Side-chain swaps in a minibinder against a sigma factor domain protein

The starting design was a 76-residue minibinder that sat with its second and third helices against the RNA polymerase sigma factor 70 region 4 type 2 domain-containing protein of Lacunisphaera limnophila. All structures and binding effects described here were computed, not measured.

Target sequence: MLESNDWPKLLADHLPRMPENTRKMMQMLHEQGLKIDKIASAFGLTESKVEAFLSAAHLDIYADFMRLPKTSK

Starting design: MSEKEKLRKILESLLKILEELEKKVDEENKEEVKALKMVATDIISDLDNNPDVDLTPFRFIAIYIANEIEEIIKEL

Predicted structure:
């Protein structure tokens, strides 16, 4: 079960292992408090593409925490 | 309605769709559907038992699950 203070630790542990662009997007979201539209503008991407990167990154962290089989593909 | 309760209802809806998809997909996709069901179920439990949990990660994971459901439906 994820407790309220577990997420910052999980995020910090996973950030260095993320691909560079995904890591920067996660930092803009969680450390700088930027919204998807600002992140998309910064990378020259659509909001949908940024959303896909962020959703996959959050699942990777959560699935690893839960020790679930990865749903990659 | 609170943001937590809205998210919980979204996840319950996704879980119901996943339950129906599990009946229709091939064996490879069954494993993916089961994994997504486990994630959705665990998030609902976390929402119910942790009043201060950060909703942002769960919102993004719900988006992931919804997108995967859409992709699986395209293959039917």
């Amino acid at each position: 079960m994820l407790e309220s203070n577990d997420w910052p630790k999980l995020l910090a542990d996973h950030l260095p292992r993320m691909p560079e662009n995904t890591r920067k997007m996660m930092q803009m979201l969680h450390e700088q408090g930027l919204k998807i539209d600002k992140i998309a503008s910064a990378f020259g991407l659509t909001e949908s593409k940024v959303e896909a990167f962020l959703s996959a990154a959050h699942l990777d962290i959560y699935a690893d925490f839960m020790r679930l089989p990865k749903t990659s593909k | 309605m609170s943001e937590k309760e809205k998210l919980r209802k979204i996840l319950e809806s996704l879980l119901k769709i996943l339950e129906e998809l599990e009946k229709k997909v091939d064996e490879e996709n069954k494993e993916e559907v089961k994994a997504l069901k486990m994630v959705a179920t665990d998030i609902i439990s976390d929402l119910d038992n942790n009043p201060d949990v950060d909703l942002t990660p769960f919102r993004f994971i719900a988006i992931y699950i919804a997108n995967e459901i859409e992709e699986i439906i395209k293959e039917l």

On the binder's third helix, Phe60, Ile61 and Tyr64 lay along the target helix bearing Ser55, His58, Leu59 and Tyr62. The binder's second helix also covered target Tyr62, and its end reached the target's N-terminus. Each variant was made from the best design so far, called the parent sequence, and compared with it.

The first variant combined N49E and N50Q, where the second helix ran into a loop. Both asparagines touched target Met1, and Asn50 hydrogen-bonded to the backbone of target Leu2. Predicted affinity was lower. The longer side chains kept these contacts and Gln50 also reached target Glu3, so the contacts did not explain the decline.

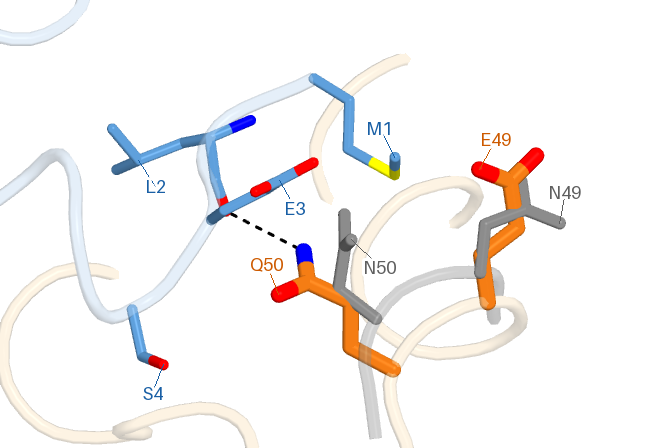
N49E and N50Q beside target Met1, Leu2, Glu3 and Ser4, with old side chains in gray, new ones in orange and target residues in blue. The close-ups each come from a single predicted structure, whose polar contacts are dashed; the text counts only contacts that most of the models share.

E32Y and S45T, at second-helix positions without lasting target contact, were tried with I61M, whose isoleucine rested against target His58, Leu59 and Tyr62. The modelled interaction became much weaker, and the binder could not be placed reliably. Flexible methionine may have fitted less well than branched isoleucine, although that swap was not tested alone.

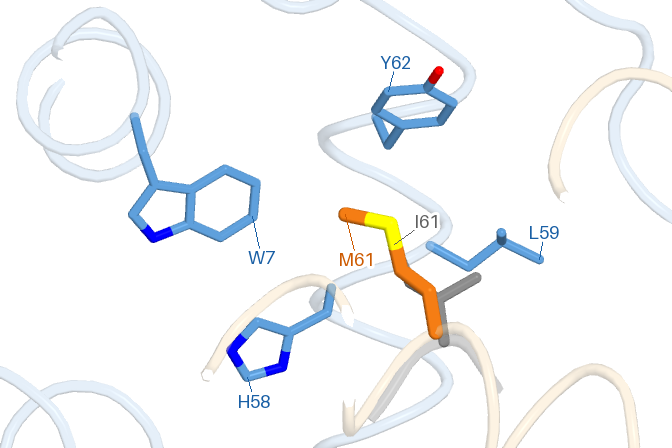
I61M among target Trp7, His58, Leu59 and Tyr62.

K34Q removed a charge from the second helix, where the lysine had no regular partner on the target. Predicted affinity was essentially unchanged, and the swap was not kept. Glutamine likewise stayed clear of the interface.

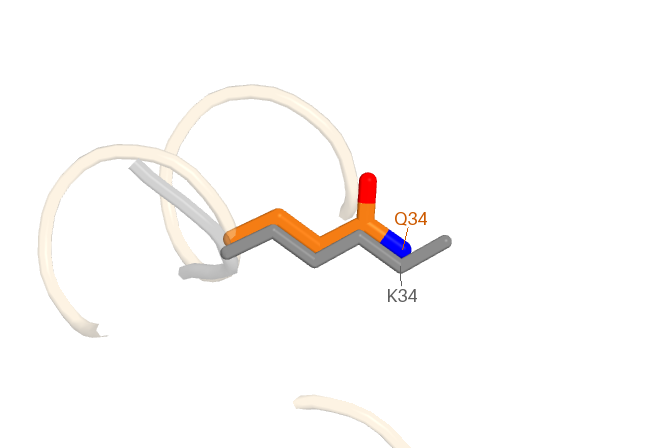
K34Q, with no target residue near enough to draw.

Another variant joined L36F, away from the interface on the second helix, with I61E and Y64L. Ile61 and Tyr64 both leaned on target Leu59, and the tyrosine also covered target Ser55 and Ala56. The combination was computed to be strongly unfavorable, with no dependable bound arrangement. Burying a charge and removing an aromatic ring were both plausible causes.

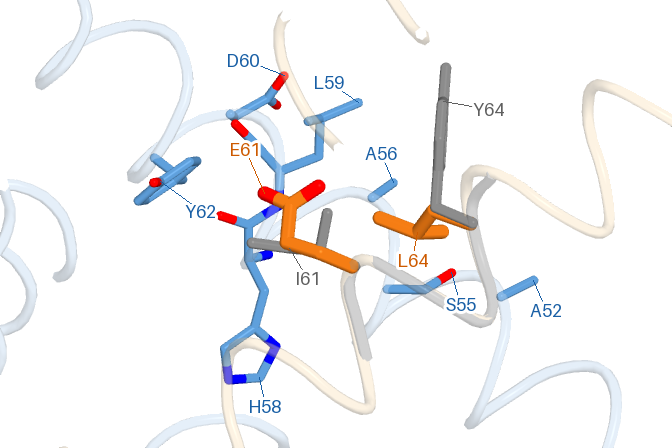
Y64L and I61E overlaid on the parent's pose, near target Ser55, Ala56, His58, Leu59 and Tyr62.

V53I lengthened a loop valine that grazed target Leu2 and Ser4, while E68A removed a third-helix glutamate with no persistent contact. Predicted affinity was much higher, and this variant became the parent sequence. Ile53 settled against target Leu2, and the backbone of binder Ile43 gained a hydrogen bond to target Tyr62. Fuller hydrophobic packing may have helped, but the two swaps were not separated.

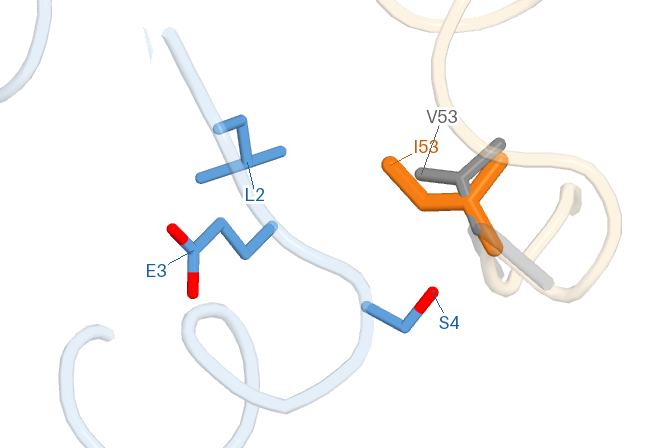
V53I next to target Leu2, Glu3 and Ser4.

L36P replaced a second-helix leucine that now just brushed target Thr71. The modelled interaction weakened. Proline made no steady contact, and binder Ile63 lost its packing against target Glu51. Because proline lacks the amide hydrogen that helical bonding requires, it may have distorted the helix and shifted the binder.

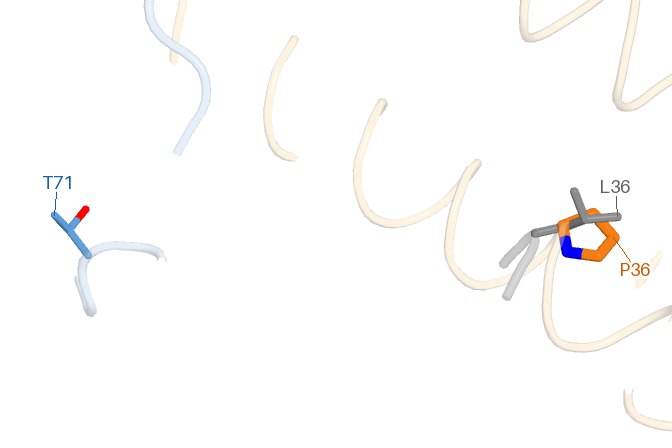
L36P near target Thr71.

A35M and K37I on the second helix were combined with I63R on the third. Ala35 lightly touched target Leu68 and Thr71, Lys37 had no stable contact, and Ile63 lay against target Glu51. The set was computed to be favorable and was carried forward. Arg63 kept the packing and added a salt bridge to Glu51, while Met35 skimmed target Leu59, Leu68, Pro69 and Thr71. Charge pairing offered a reasonable explanation, though no variant isolated it.

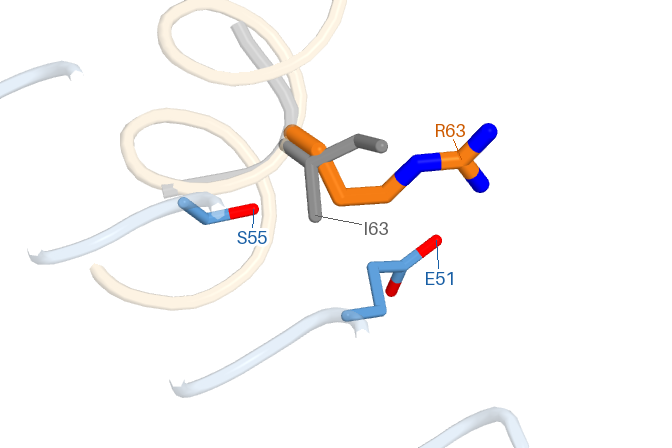
I63R with target Glu51 and Ser55.

The next variant carried E31Q, M35L and I61S. Glu31 lay outside the interface on the second helix, Met35 made only its glancing contacts, and Ile61 nestled against target His58, Leu59 and Tyr62. Predicted affinity was far lower, and no convincing complex emerged. A small polar serine probably left the space of Ile61 unfilled, although the other swaps may have contributed.

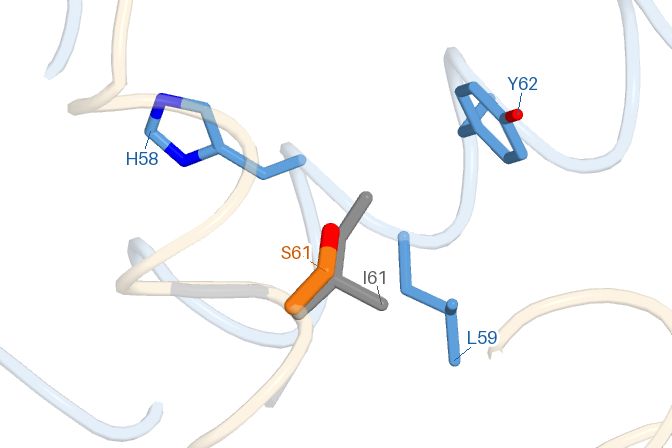
I61S facing target His58, Leu59 and Tyr62.

M38Q exchanged a second-helix methionine resting on target Leu68 for a polar residue of similar length. The modelled interaction was about as strong as before, and the parent sequence was retained. Gln38 touched target Met66 as well as Leu68, but binder Asp42 lost a hydrogen bond to target Tyr62, so gain and loss may have cancelled.

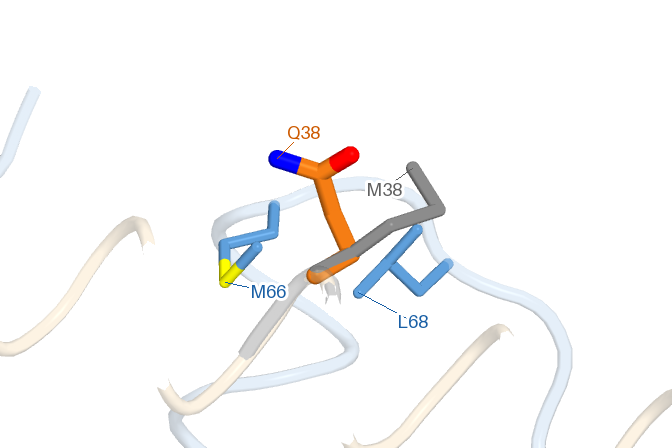
M38Q alongside target Met66 and Leu68.

F58Y added a hydroxyl to a third-helix ring that contacted target Leu2 and Tyr62. The modelled interaction grew stronger, and the swap entered the parent sequence. Tyr58 stayed against Tyr62 and met target Trp7 through both packing and a hydrogen bond. Binder Ile61 also reached Trp7 and binder Thr56 reached target Leu29, while Ile53 in the binder's loop left Leu2. The benefit probably came from gaining a polar partner while keeping the aromatic ring.

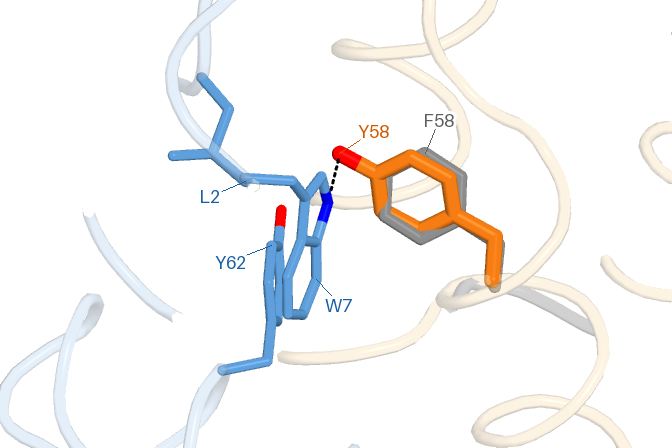
F58Y among target Leu2, Trp7 and Tyr62.

V39I enlarged a second-helix valine seated on target Leu59 and Tyr62. Predicted affinity hardly moved, and valine was kept. Isoleucine preserved both contacts and extended to target Leu68, suggesting that there was room for an extra carbon but little reward for it.

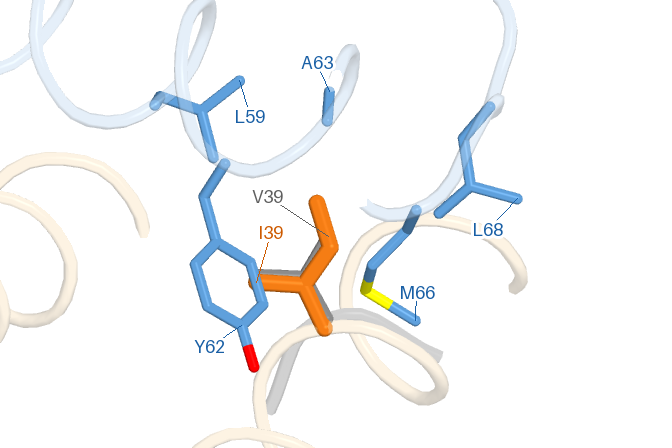
V39I with target Leu59, Tyr62, Ala63, Met66 and Leu68.

The loop swaps D52E and I53M were made together with Y64T. Asp52 grazed target Ser4, Ile53 pressed against it, and Tyr64 covered target Ser55, Ala56 and Leu59. This variant was computed to be highly unfavorable. Thr64 hydrogen-bonded to the Ser55 backbone but no longer reached Ala56, Glu52 made no lasting contact, and Met53 only brushed target Asn5. Binder Asp46 traded target Leu2 for Ser4, and binder Asn49 lost target Met1. Either the missing ring or the loosened hold on the target's N-terminus could have been responsible.

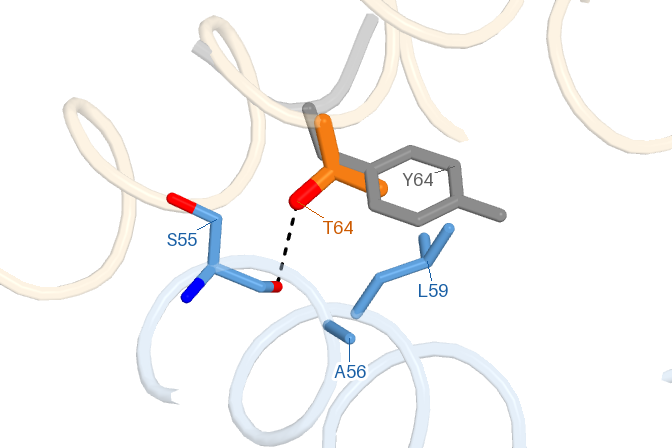
Y64T over target Ser55, Ala56 and Leu59.

D52N was paired with F60R. Whereas Asp52 scarcely met target Ser4, Phe60 sat among target Leu29, Ile36, Leu54, Ser55 and His58, with a backbone hydrogen bond to Ser55. Predicted affinity was much lower, and the binder's placement became uncertain. Charged arginine probably suited this largely hydrophobic pocket poorly, though an effect of D52N could not be excluded.

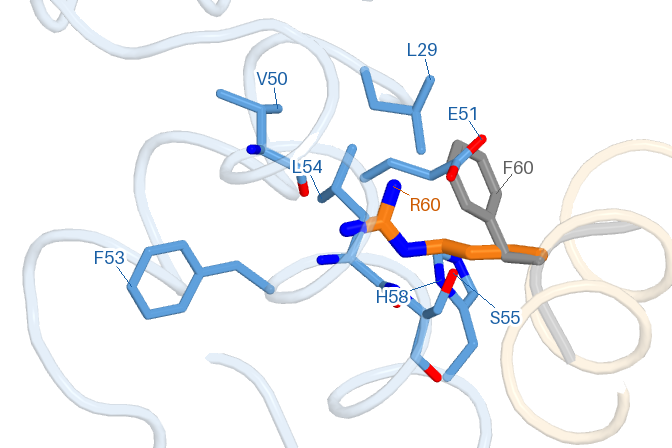
F60R overlaid on the parent's pose, near target Leu29, Glu51, Leu54, Ser55 and His58.

D46M replaced a second-helix aspartate that touched target Met1 and Leu2 and hydrogen-bonded to both the Leu2 backbone and target Tyr62. The modelled interaction became weaker. Met46 merely grazed Tyr62, and binder Val39, Asn49 and Asn50 lost interactions with target Tyr62, Met1 and Leu2, respectively. The carboxylate appeared to organize this region through bonds that methionine could not supply.

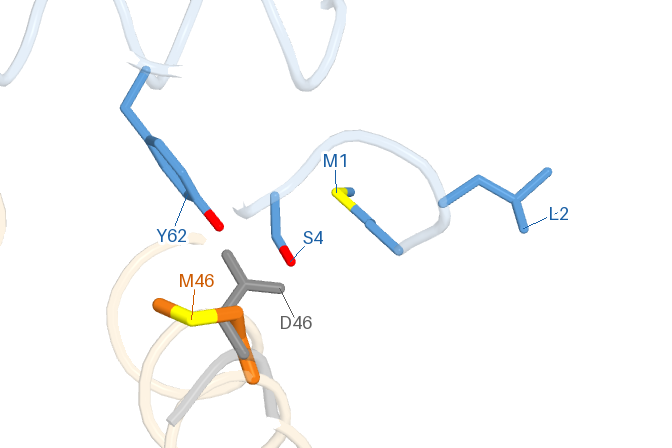
D46M beside target Met1, Leu2, Ser4 and Tyr62.

F60V put a smaller hydrophobic residue in place of the ring that reached target Leu29, Ile36 and Leu54. The swap was computed to be very unfavorable, leaving no well-defined binding mode. Hydrophobicity alone seemed insufficient, presumably because valine was too short to fill the pocket.

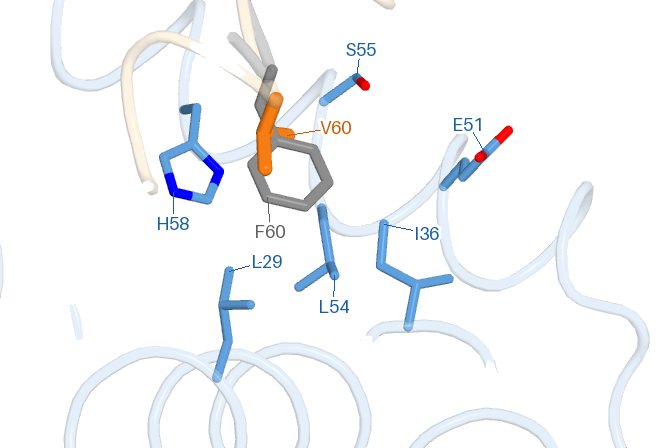
F60V with target Leu29, Ile36, Leu54, Ser55 and His58.

F60Y added a hydroxyl to the same pocket-filling ring. Predicted affinity stayed about level, and phenylalanine remained in the parent sequence. Tyr60 lost target Ile36 but kept the other contacts, including the backbone hydrogen bond, which supported a preference for a large aromatic residue.

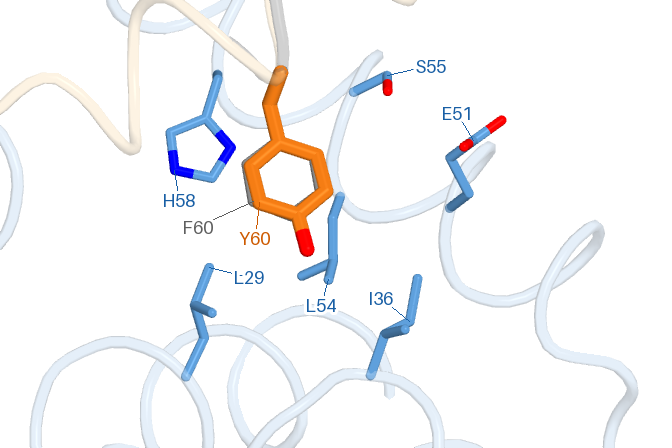
F60Y amid target Leu29, Ile36, Leu54, Ser55 and His58.

I43T, I53Q and Y58L altered the second helix, loop and third helix together. Ile43 touched target Tyr62, Ile53 touched target Ser4, and Tyr58 engaged target Trp7 and Tyr62. The modelled interaction was far weaker, with no trustworthy placement of the binder. Leucine could not reproduce the tyrosine's hydrogen bond and packing around Tyr62 probably suffered, but the individual effects were unresolved.

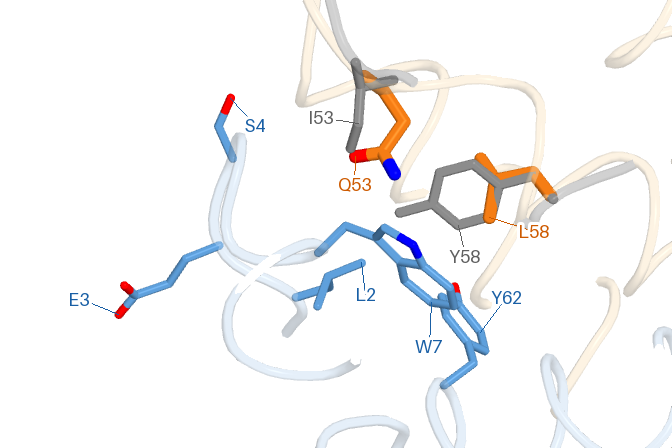
I53Q and Y58L near target Leu2, Glu3, Ser4, Trp7 and Tyr62.

I61E was made on its own, replacing the isoleucine that now contacted target Trp7, His58, Leu59 and Tyr62. Predicted affinity fell sharply, and no reliable complex was obtained. The likely cost was that of placing a carboxylate among mostly nonpolar side chains.

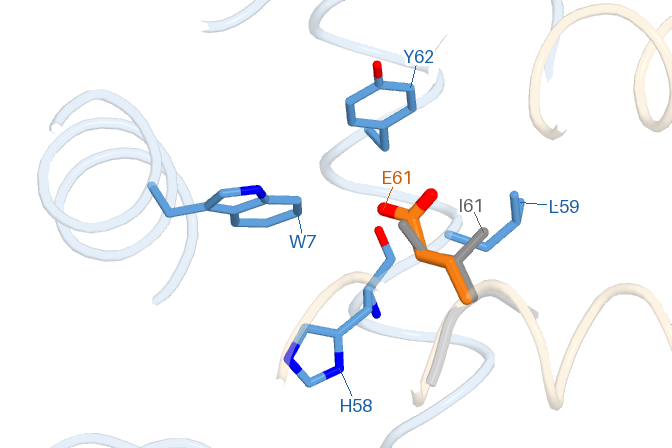
I61E overlaid on the parent's pose, among target Trp7, His58, Leu59 and Tyr62.

The best design overall carried A35M, K37I, V53I, F58Y, I63R and E68A. Its interface was modelled with confidence, and its predicted affinity was far higher than that of the starting design.

Final design: MSEKEKLRKILESLLKILEELEKKVDEENKEEVKMLIMVATDIISDLDNNPDIDLTPYRFIARYIANAIEEIIKEL

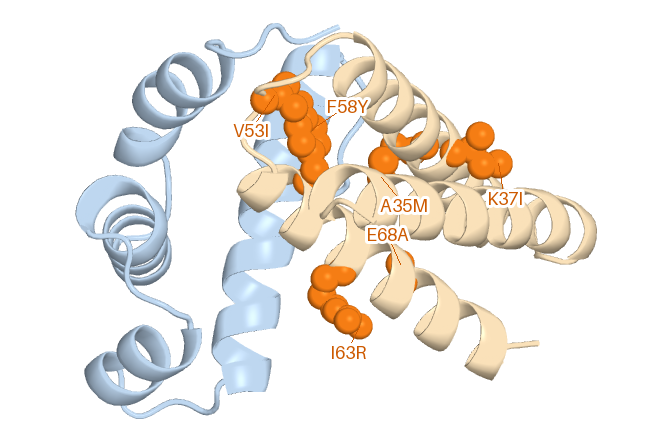
The whole final complex, with the target in pale blue, the binder in pale orange and side chains that differ from the start as orange spheres.

Taken together, the predictions favored a binder anchored by its third helix, with phenylalanine or tyrosine at position 60 against target Leu29 and Leu54, and isoleucine at 61 among target Trp7, His58, Leu59 and Tyr62. They also favored hydrogen bonds around this core, from binder Tyr58 to target Trp7 and from binder Asp46 to target Tyr62 and the Leu2 backbone. Isoleucine at 53, tyrosine at 64 and an arginine at 63 facing target Glu51 were supported only by combined swaps, while positions 34, 38 and 39 tolerated the changes tried without benefit. The predictions argued against charge at 60 or 61, a small residue at 60, a nonpolar replacement for Asp46, proline within the second helix, and the joint replacement of binder Asn49 and Asn50 by glutamate and glutamine.